# Tuning a minibinder against a Betaproteobacteria transporter

The target is a transporter from Betaproteobacteria: MAISARNLFKGKVTALKEGPIHAEVEITTTGGDKIVATLTEASVSSLGLGIGKEAVAVVKAPWVTLLTGTPEYRFSARNQLQGTVSALLKGAVNCQVTVALPGGSTVSAMVTNAAAAELCLAEGTPVTVLFKASHVFVGVPV

The starting binder is: SEDVSEAEMDAAMDAMMDAQDADDEALEAAMERTRNILRRARRKNEYWALFASMAAQFMDMADERLRRRGGGKKKKKKKKQ

Backbone model:
Amino acid sequence: MAISARNLFKGKVTALKEGPIHAEVEITTTGGDKIVATLTEASVSSLGLGIGKEAVAVVKAPWVTLLTGTPEYRFSARNQLQGTVSALLKGAVNCQVTVALPGGSTVSAMVTNAAAAELCLAEGTPVTVLFKASHVFVGVPV
Amino acid sequence: SEDVSEAEMDAAMDAMMDAQDADDEALEAAMERTRNILRRARRKNEYWALFASMAAQFMDMADERLRRRGGGKKKKKKKKQ
Repeated sequence: MAISARNLFKGKVTALKEGPIHAEVEITTTGGDKIVATLTEASVSSLGLGIGKEAVAVVKAPWVTLLTGTPEYRFSARNQLQGTVSALLKGAVNCQVTVALPGGSTVSAMVTNAAAAELCLAEGTPVTVLFKASHVFVGVPV
Repeated sequence: SEDVSEAEMDAAMDAMMDAQDADDEALEAAMERTRNILRRARRKNEYWALFASMAAQFMDMADERLRRRGGGKKKKKKKKQ
């Protein structure tokens, strides 16, 4: 299985909203792309997270949803990023779609070939990249 | 002895993600699968480090959720002492 299907967003913690059980962590890349993760307070503590901490957000390509056009629904997913398709790699069943974000980050999404056709995805297609904060994992440098 | 493959770790990460939105039985199954991999893994390469980090975060979430379901402060895994 291809490990290249992982998305790594390197940056710094720019917001940390702590509740009694869970925290919402915002990681901002050097280019200004913002990724939100939801962690337990235990994880925040063990990773030493705080404003300014160097961190990476991790999302695997199959966990990413792509939307085109005007949304019919509002979504609760905390990560909804505007971008443009920069590449497509069609496999036998699935298509790996690369999306360029305004801050210079790229996002790989793994969608079925049927979904890519239905959405009319091509290089240059504007898309919204959507994934839940609870599906984001956070790492820190050792 | 057979080491854990990257494919097996990758599938377990997908199961961890799916379990976050599933019922407690599915969550407990994903926890057990994750523990099994952590116990069996022998090579400590960069991919294993990613898996272990994600697993720790997953276990923290799962323990907290199951504790709240139990209506008390006790963790399902064990009590101290």

All structures and binding outcomes here are computational predictions, and none has been measured.

## D10Q+Q57T

Binder Asp10 (helix 1) and Gln57 (helix 3) have no assignable contacts, since the starting design, our first reference, cannot be placed reliably on the target. Does D10Q+Q57T reduce predicted affinity?

Yes, it does. The mutant has no reliable placement either, so contacts cannot explain why.

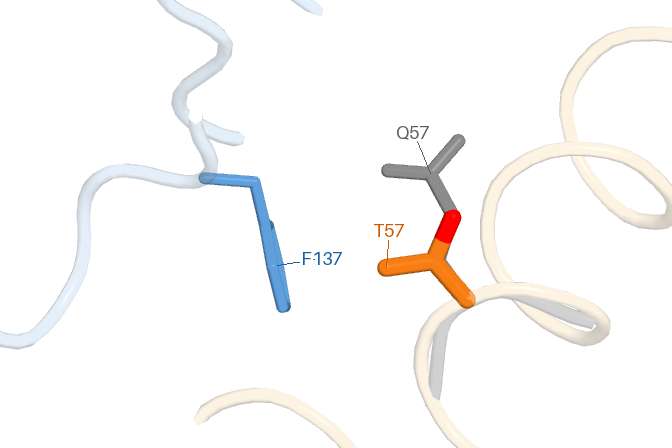
Q57T near target Phe137, with the old binder laid onto the new pose; old side chains are gray, new ones orange and target residues blue. In every panel, a dashed line is a polar contact in that particular model; the text goes by what most predictions agree on, which may be fewer bonds.

## D21N

Binder Asp21 lies in a loop, with no established partner. Should D21N be avoided?

Not necessarily; it is predicted to be neutral. Removing the charge leaves the docking uncertain, and the reference stays.

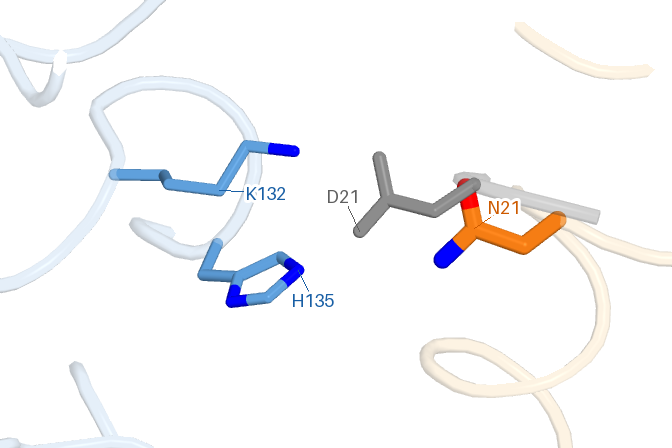
D21N with target Lys132 and His135.

## M17W+A56I

Binder Met17 (helix 1) and Ala56 (helix 3) also lack defined contacts. Would M17W+A56I hurt how the binder sticks?

No, it should actually help, and this mutant becomes the reference. A definite pose emerges: Trp17 rests against target Arg6, Val58, Val59, Lys60 and Trp63 and hydrogen-bonds to the His135 backbone, while Ile56 meets target Leu47. The larger side chains probably anchor the helices by burying nonpolar surface, though their contributions cannot be separated.

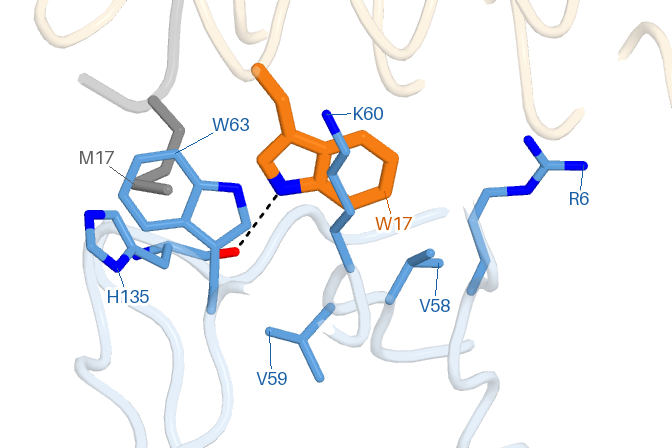
M17W among target Arg6, Val58, Val59, Lys60, Trp63 and His135.

## M13I+W17F+N36S

Binder Met13 touches target Arg6, Trp17 fills the adjoining site, and Asn36 (helix 2) has no lasting contact. Should M13I+W17F+N36S be considered a gain-of-binding mutant?

No, modelled binding is about the same, so it is set aside. Ile13 still touches target Arg6. Phe17 loses that residue and the hydrogen bond but gains target Phe137, suggesting that another aromatic ring can serve here.

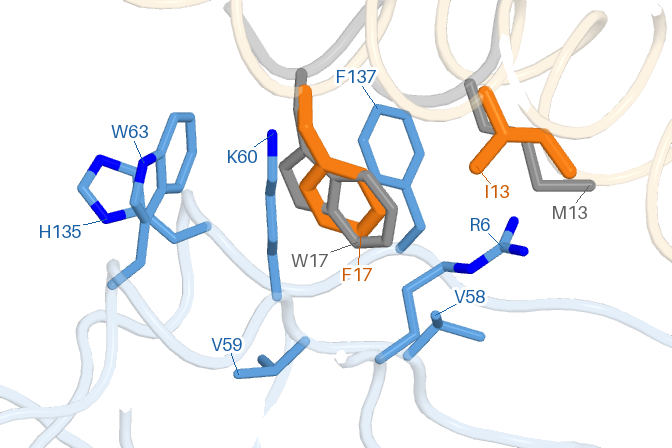
W17F and M13I with target Arg6, Lys60, Trp63 and Phe137.

## D21Y+D60L

Binder Asp21 grazes target Trp63 and His135, while Asp60 (helix 3) touches target Ala42 and hydrogen-bonds to Ser43. Is D21Y+D60L a stronger binder than the reference?

No, it is predicted to be far weaker, with no dependable pose. Leucine cannot make the aspartate's hydrogen bonds, though the bulky tyrosine may also be responsible.

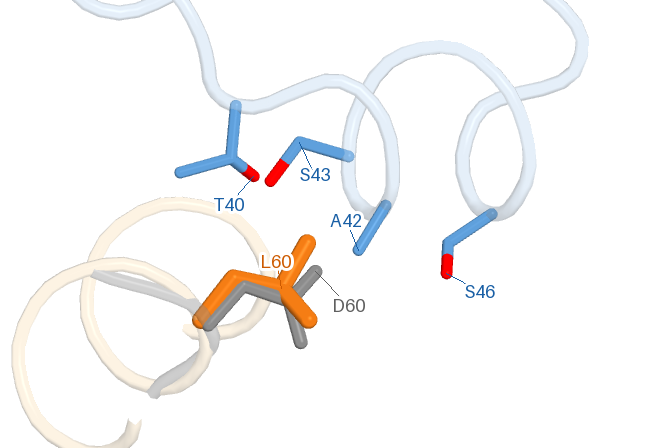
D60L near target Ala42 and Ser43, with the mutant laid onto the reference pose.

## S53F

Binder Ser53 (helix 3) lies against target Gly139 and hydrogen-bonds to the Val140 backbone. Does S53F reduce affinity?

Yes, computed affinity falls sharply, and the placement becomes uncertain. The helix probably runs too close to the target's backbone to admit a ring, which also lacks serine's hydroxyl.

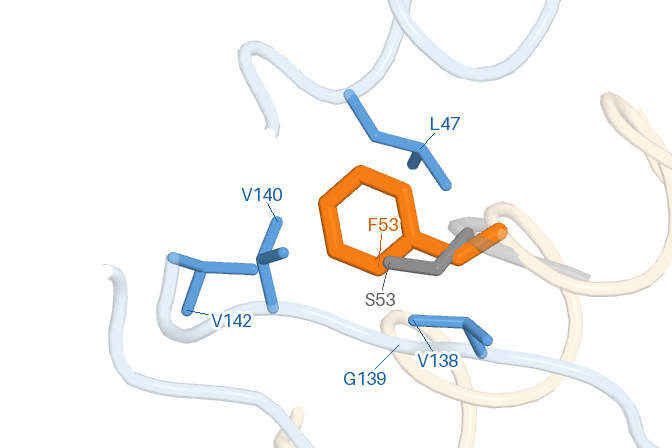
S53F with target Val138, Gly139 and Val140.

## M54L

Binder Met54, in helix 3, contacts target Phe137. Should M54L be avoided?

Yes, predicted binding drops and no clear pose remains. Leucine is also hydrophobic, but its branched shape may fit less well than flexible methionine.

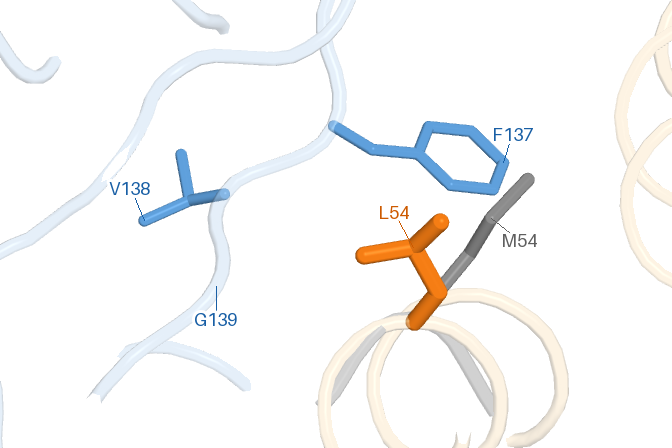
M54L beside target Phe137, Val138 and Gly139.

## D10Y

Binder Asp10 forms a salt bridge with target Arg6. Would D10Y hurt binding?

No, it likely has no real effect, and it is not kept. Tyr10 leans on target Ile3 instead, and binder Asp21 settles against target Trp63. The new packing may offset the lost charge pair.

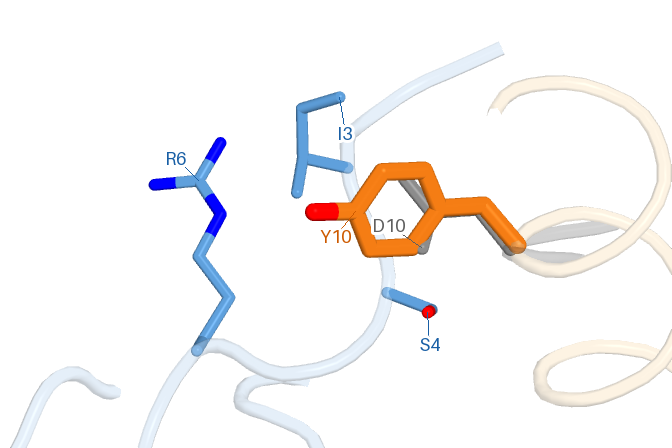
D10Y with target Ile3, Ser4 and Arg6.

## D14Q+W17D+S53L

Binder Asp14 (helix 1) pairs with target Lys60, Trp17 nestles by target Val58 and Trp63, and Ser53 bonds to target Val140. Should D14Q+W17D+S53L count as a gain of binding?

No, it is predicted to lose heavily and cannot be docked with confidence. A broken salt bridge, a charge replacing the aromatic anchor and crowding at position 53 could each contribute.

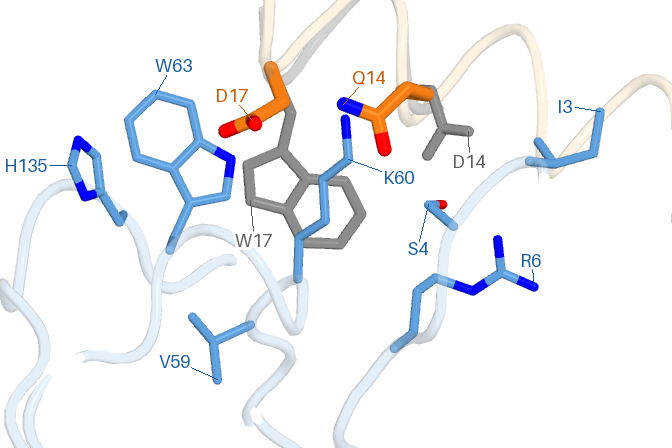
W17D and D14Q near target Arg6, Lys60 and Trp63, with the mutant laid onto the reference pose.

## Q20M+I56A+D60E

Binder Gln20 (helix 1) touches target Phe137, Ile56 touches target Leu47, and Asp60 bonds to target Ser43. Does Q20M+I56A+D60E bind more strongly than the reference?

No, modelled binding is much weaker and the pose unresolved. Alanine may fall short of Leu47 and glutamate may overshoot Ser43, but no mutation is tested alone.

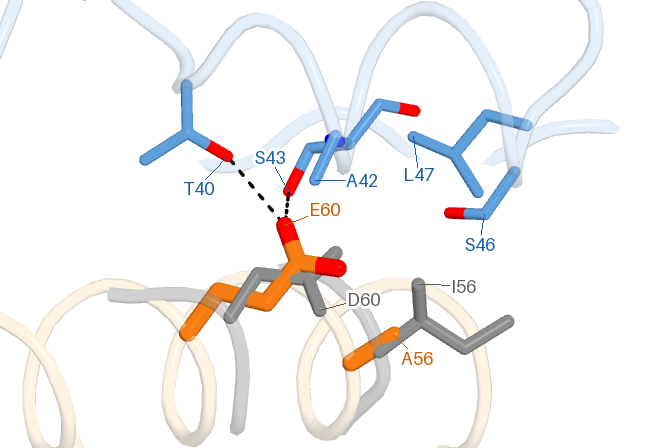
D60E and I56A with target Ala42, Ser43 and Leu47.

## Q20I

Binder Gln20 sets a polar side chain against the ring of target Phe137. Does Q20I reduce affinity?

No, it greatly raises predicted affinity, giving a new reference. Ile20 keeps the Phe137 contact and adds target His135. A compact hydrocarbon probably suits these rings better than an amide that prefers water.

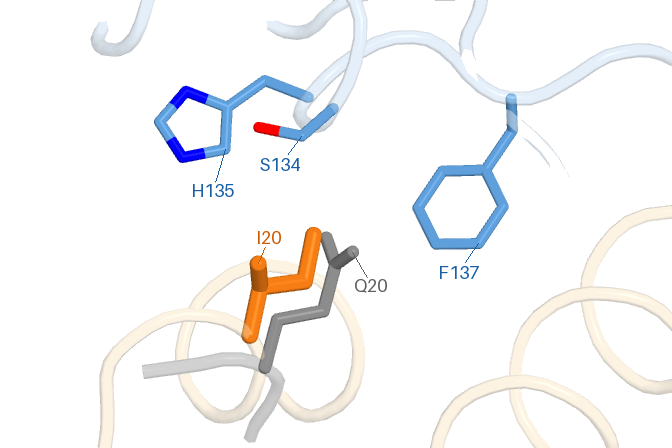
Q20I with target Ser134, His135 and Phe137.

## D21L

Binder Asp21 now hydrogen-bonds to target His135. Should D21L be avoided?

Yes, computed binding drops steeply. Leu21 reaches target Trp63, but this nonpolar contact apparently cannot replace the hydrogen bond. The neutral D21N kept a polar group, though it was tried before the binder had a defined pose.

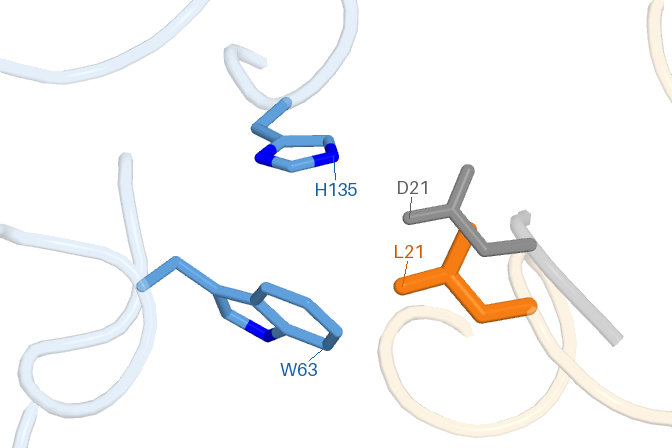
D21L with target Trp63 and His135.

## L50H+M61Y

In binder helix 3, Leu50 brushes target Val58 and Gly139, and Met61 just reaches target Thr40. Would L50H+M61Y hurt how the binder sticks?

Yes, it is predicted to hurt badly, leaving no trustworthy pose. Light contact need not mean spare room: either rigid ring could disturb the interface or the binder's own fold.

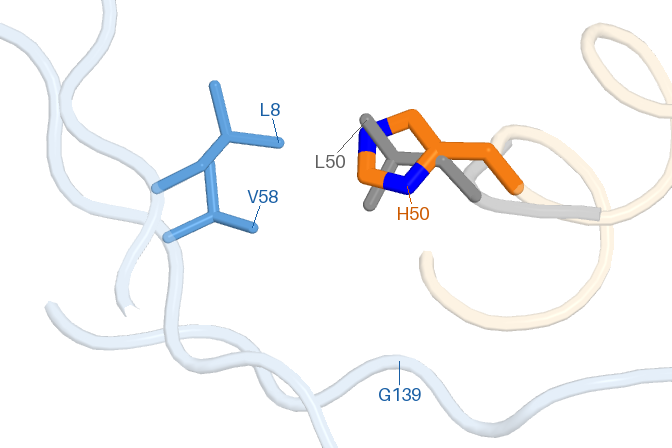
L50H near target Leu8, Val58 and Gly139.

## D18K+D21L

Binder Asp18 (helix 1) skims target Trp63, and Asp21 bonds to target His135. Should D18K+D21L be considered a gain-of-binding mutant?

No, the predicted loss is large, and the docking becomes ambiguous. D21L is very costly alone, so we learn only that reversing the charge at position 18 does not rescue it.

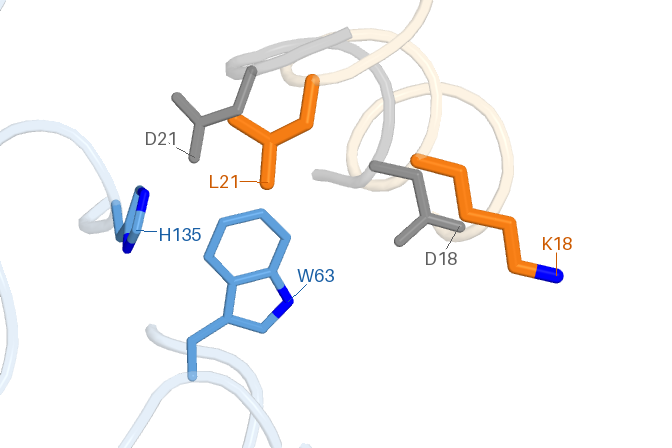
D21L and D18K with target Trp63 and His135.

## D60N+R69H

Binder Asp60 touches target Ala42 and bonds to both the side chain and backbone of Ser43; binder Arg69, further along helix 3, has no stable partner. Is D60N+R69H stronger than the reference?

Yes, it is predicted to be stronger, and both mutations carry forward. Asn60 gives up the backbone bond, keeps the other contacts and adds target Thr40, while His69 stays unengaged. A neutral amide may be easier to bury than a charge, although R69H could contribute indirectly.

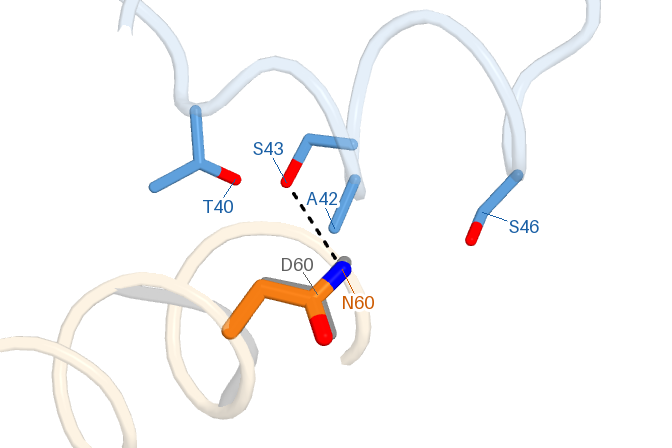
D60N with target Thr40, Ala42 and Ser43.

## Q57I

Binder Gln57 sits among target Leu39, Leu47, Phe137 and Val138, hydrogen-bonding to the Val138 backbone. Does Q57I reduce affinity?

No, computed affinity is about unchanged, and the reference stands. Ile57 keeps the same neighbors, and binder Met16 gains contact with target Phe137. Hydrophobic packing plausibly balances the lost bond.

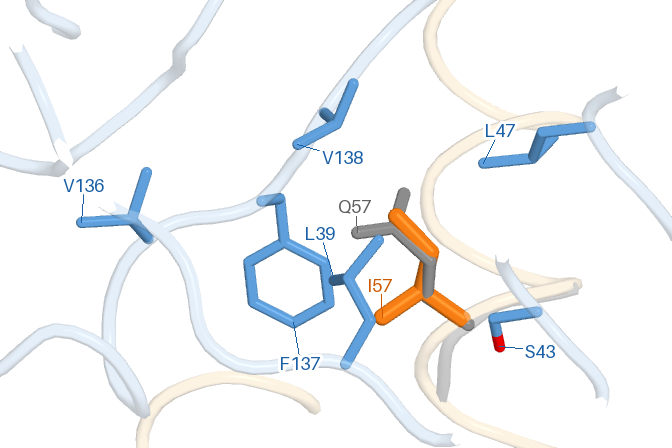
Q57I among target Leu39, Leu47, Phe137 and Val138.

## I37V+W48A+Q57I

Binder Ile37 (helix 2) and Trp48 (helix 3) make no persistent target contact, while Gln57 still bonds to target Val138. Should I37V+W48A+Q57I be avoided?

No, it boosts predicted binding and becomes the reference. Ile57 and Met16 pack as they do with Q57I alone, and Val37 and Ala48 remain off the interface. Since Q57I alone is neutral, the gain seems to need at least one of the other mutations, for reasons the contacts do not reveal.

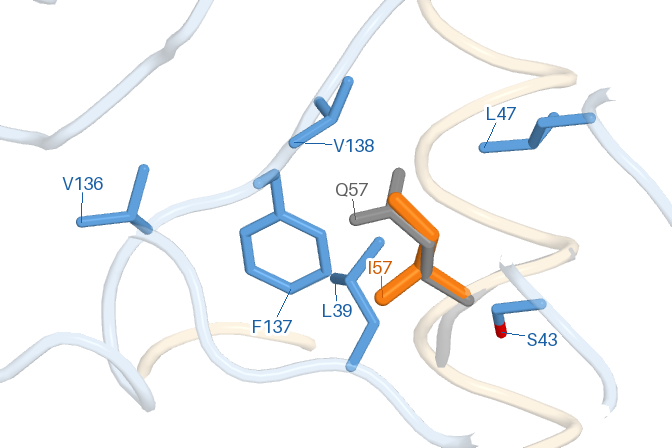
Q57I in the triple mutant, with target Leu39, Leu47, Phe137 and Val138.

## A49D

Binder Ala49, in helix 3, rests against target Val142. Would A49D hurt binding?

Yes, it is expected to hurt severely, and the binder loses its defined placement. A carboxylate pressed against valine would probably shed water without gaining a polar partner.

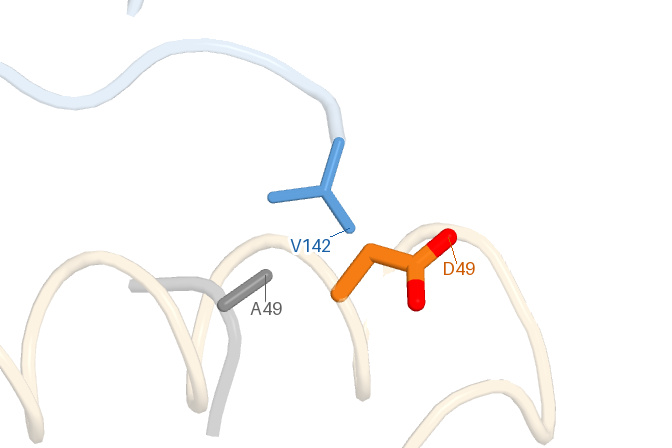
A49D beside target Val142.

## What this target wants

The best design is the reference reached with I37V+W48A+Q57I, which also carries M17W, Q20I, A56I, D60N and R69H. It has a confidently modelled interface and is predicted to bind far better than the start.

Its sequence is: SEDVSEAEMDAAMDAMWDAIDADDEALEAAMERTRNVLRRARRKNEYAALFASMAIIFMNMADERLRRHGGGKKKKKKKKQ

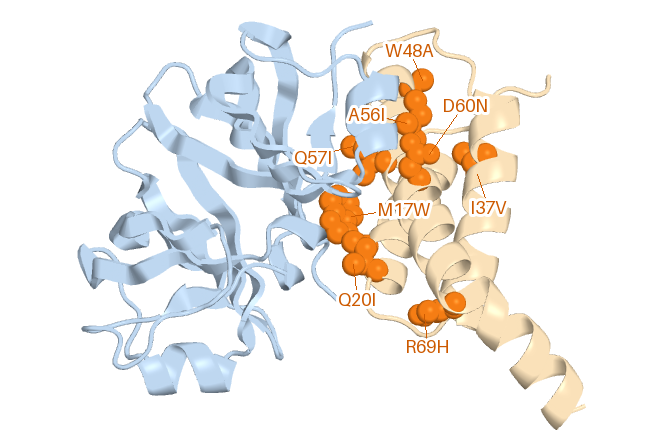
The final complex, with the target pale blue, the binder pale orange and side chains that differ from the start as orange spheres.

The predictions favor a hydrophobic face built from binder helices 1 and 3. Position 17 suits an aromatic ring against target Val58, Val59, Lys60 and Trp63. Isoleucine at 20, the clearest single gain, joins binder Met16, Trp17, Met54, Ile57 and Phe58 around target Phe137. Binder Ile56 covers target Leu47, and position 57 accepts glutamine or isoleucine.

Around this face, they favor polar partners: binder Asp21 for target His135, Asn60 or Asp60 for target Ser43, and Asp14 for target Arg6 and Lys60. The salt bridge from binder Asp10 appears replaceable. Small residues suit positions 49 and 53, with alanine facing target Val142 and serine bonding to the target's Val140 backbone.

The predictions disfavor a negative charge at binder position 49, bulk at 53, and leucine at 21 or 54. Added hydrophobicity seems to pay only where the shape fits and no important hydrogen bond is sacrificed.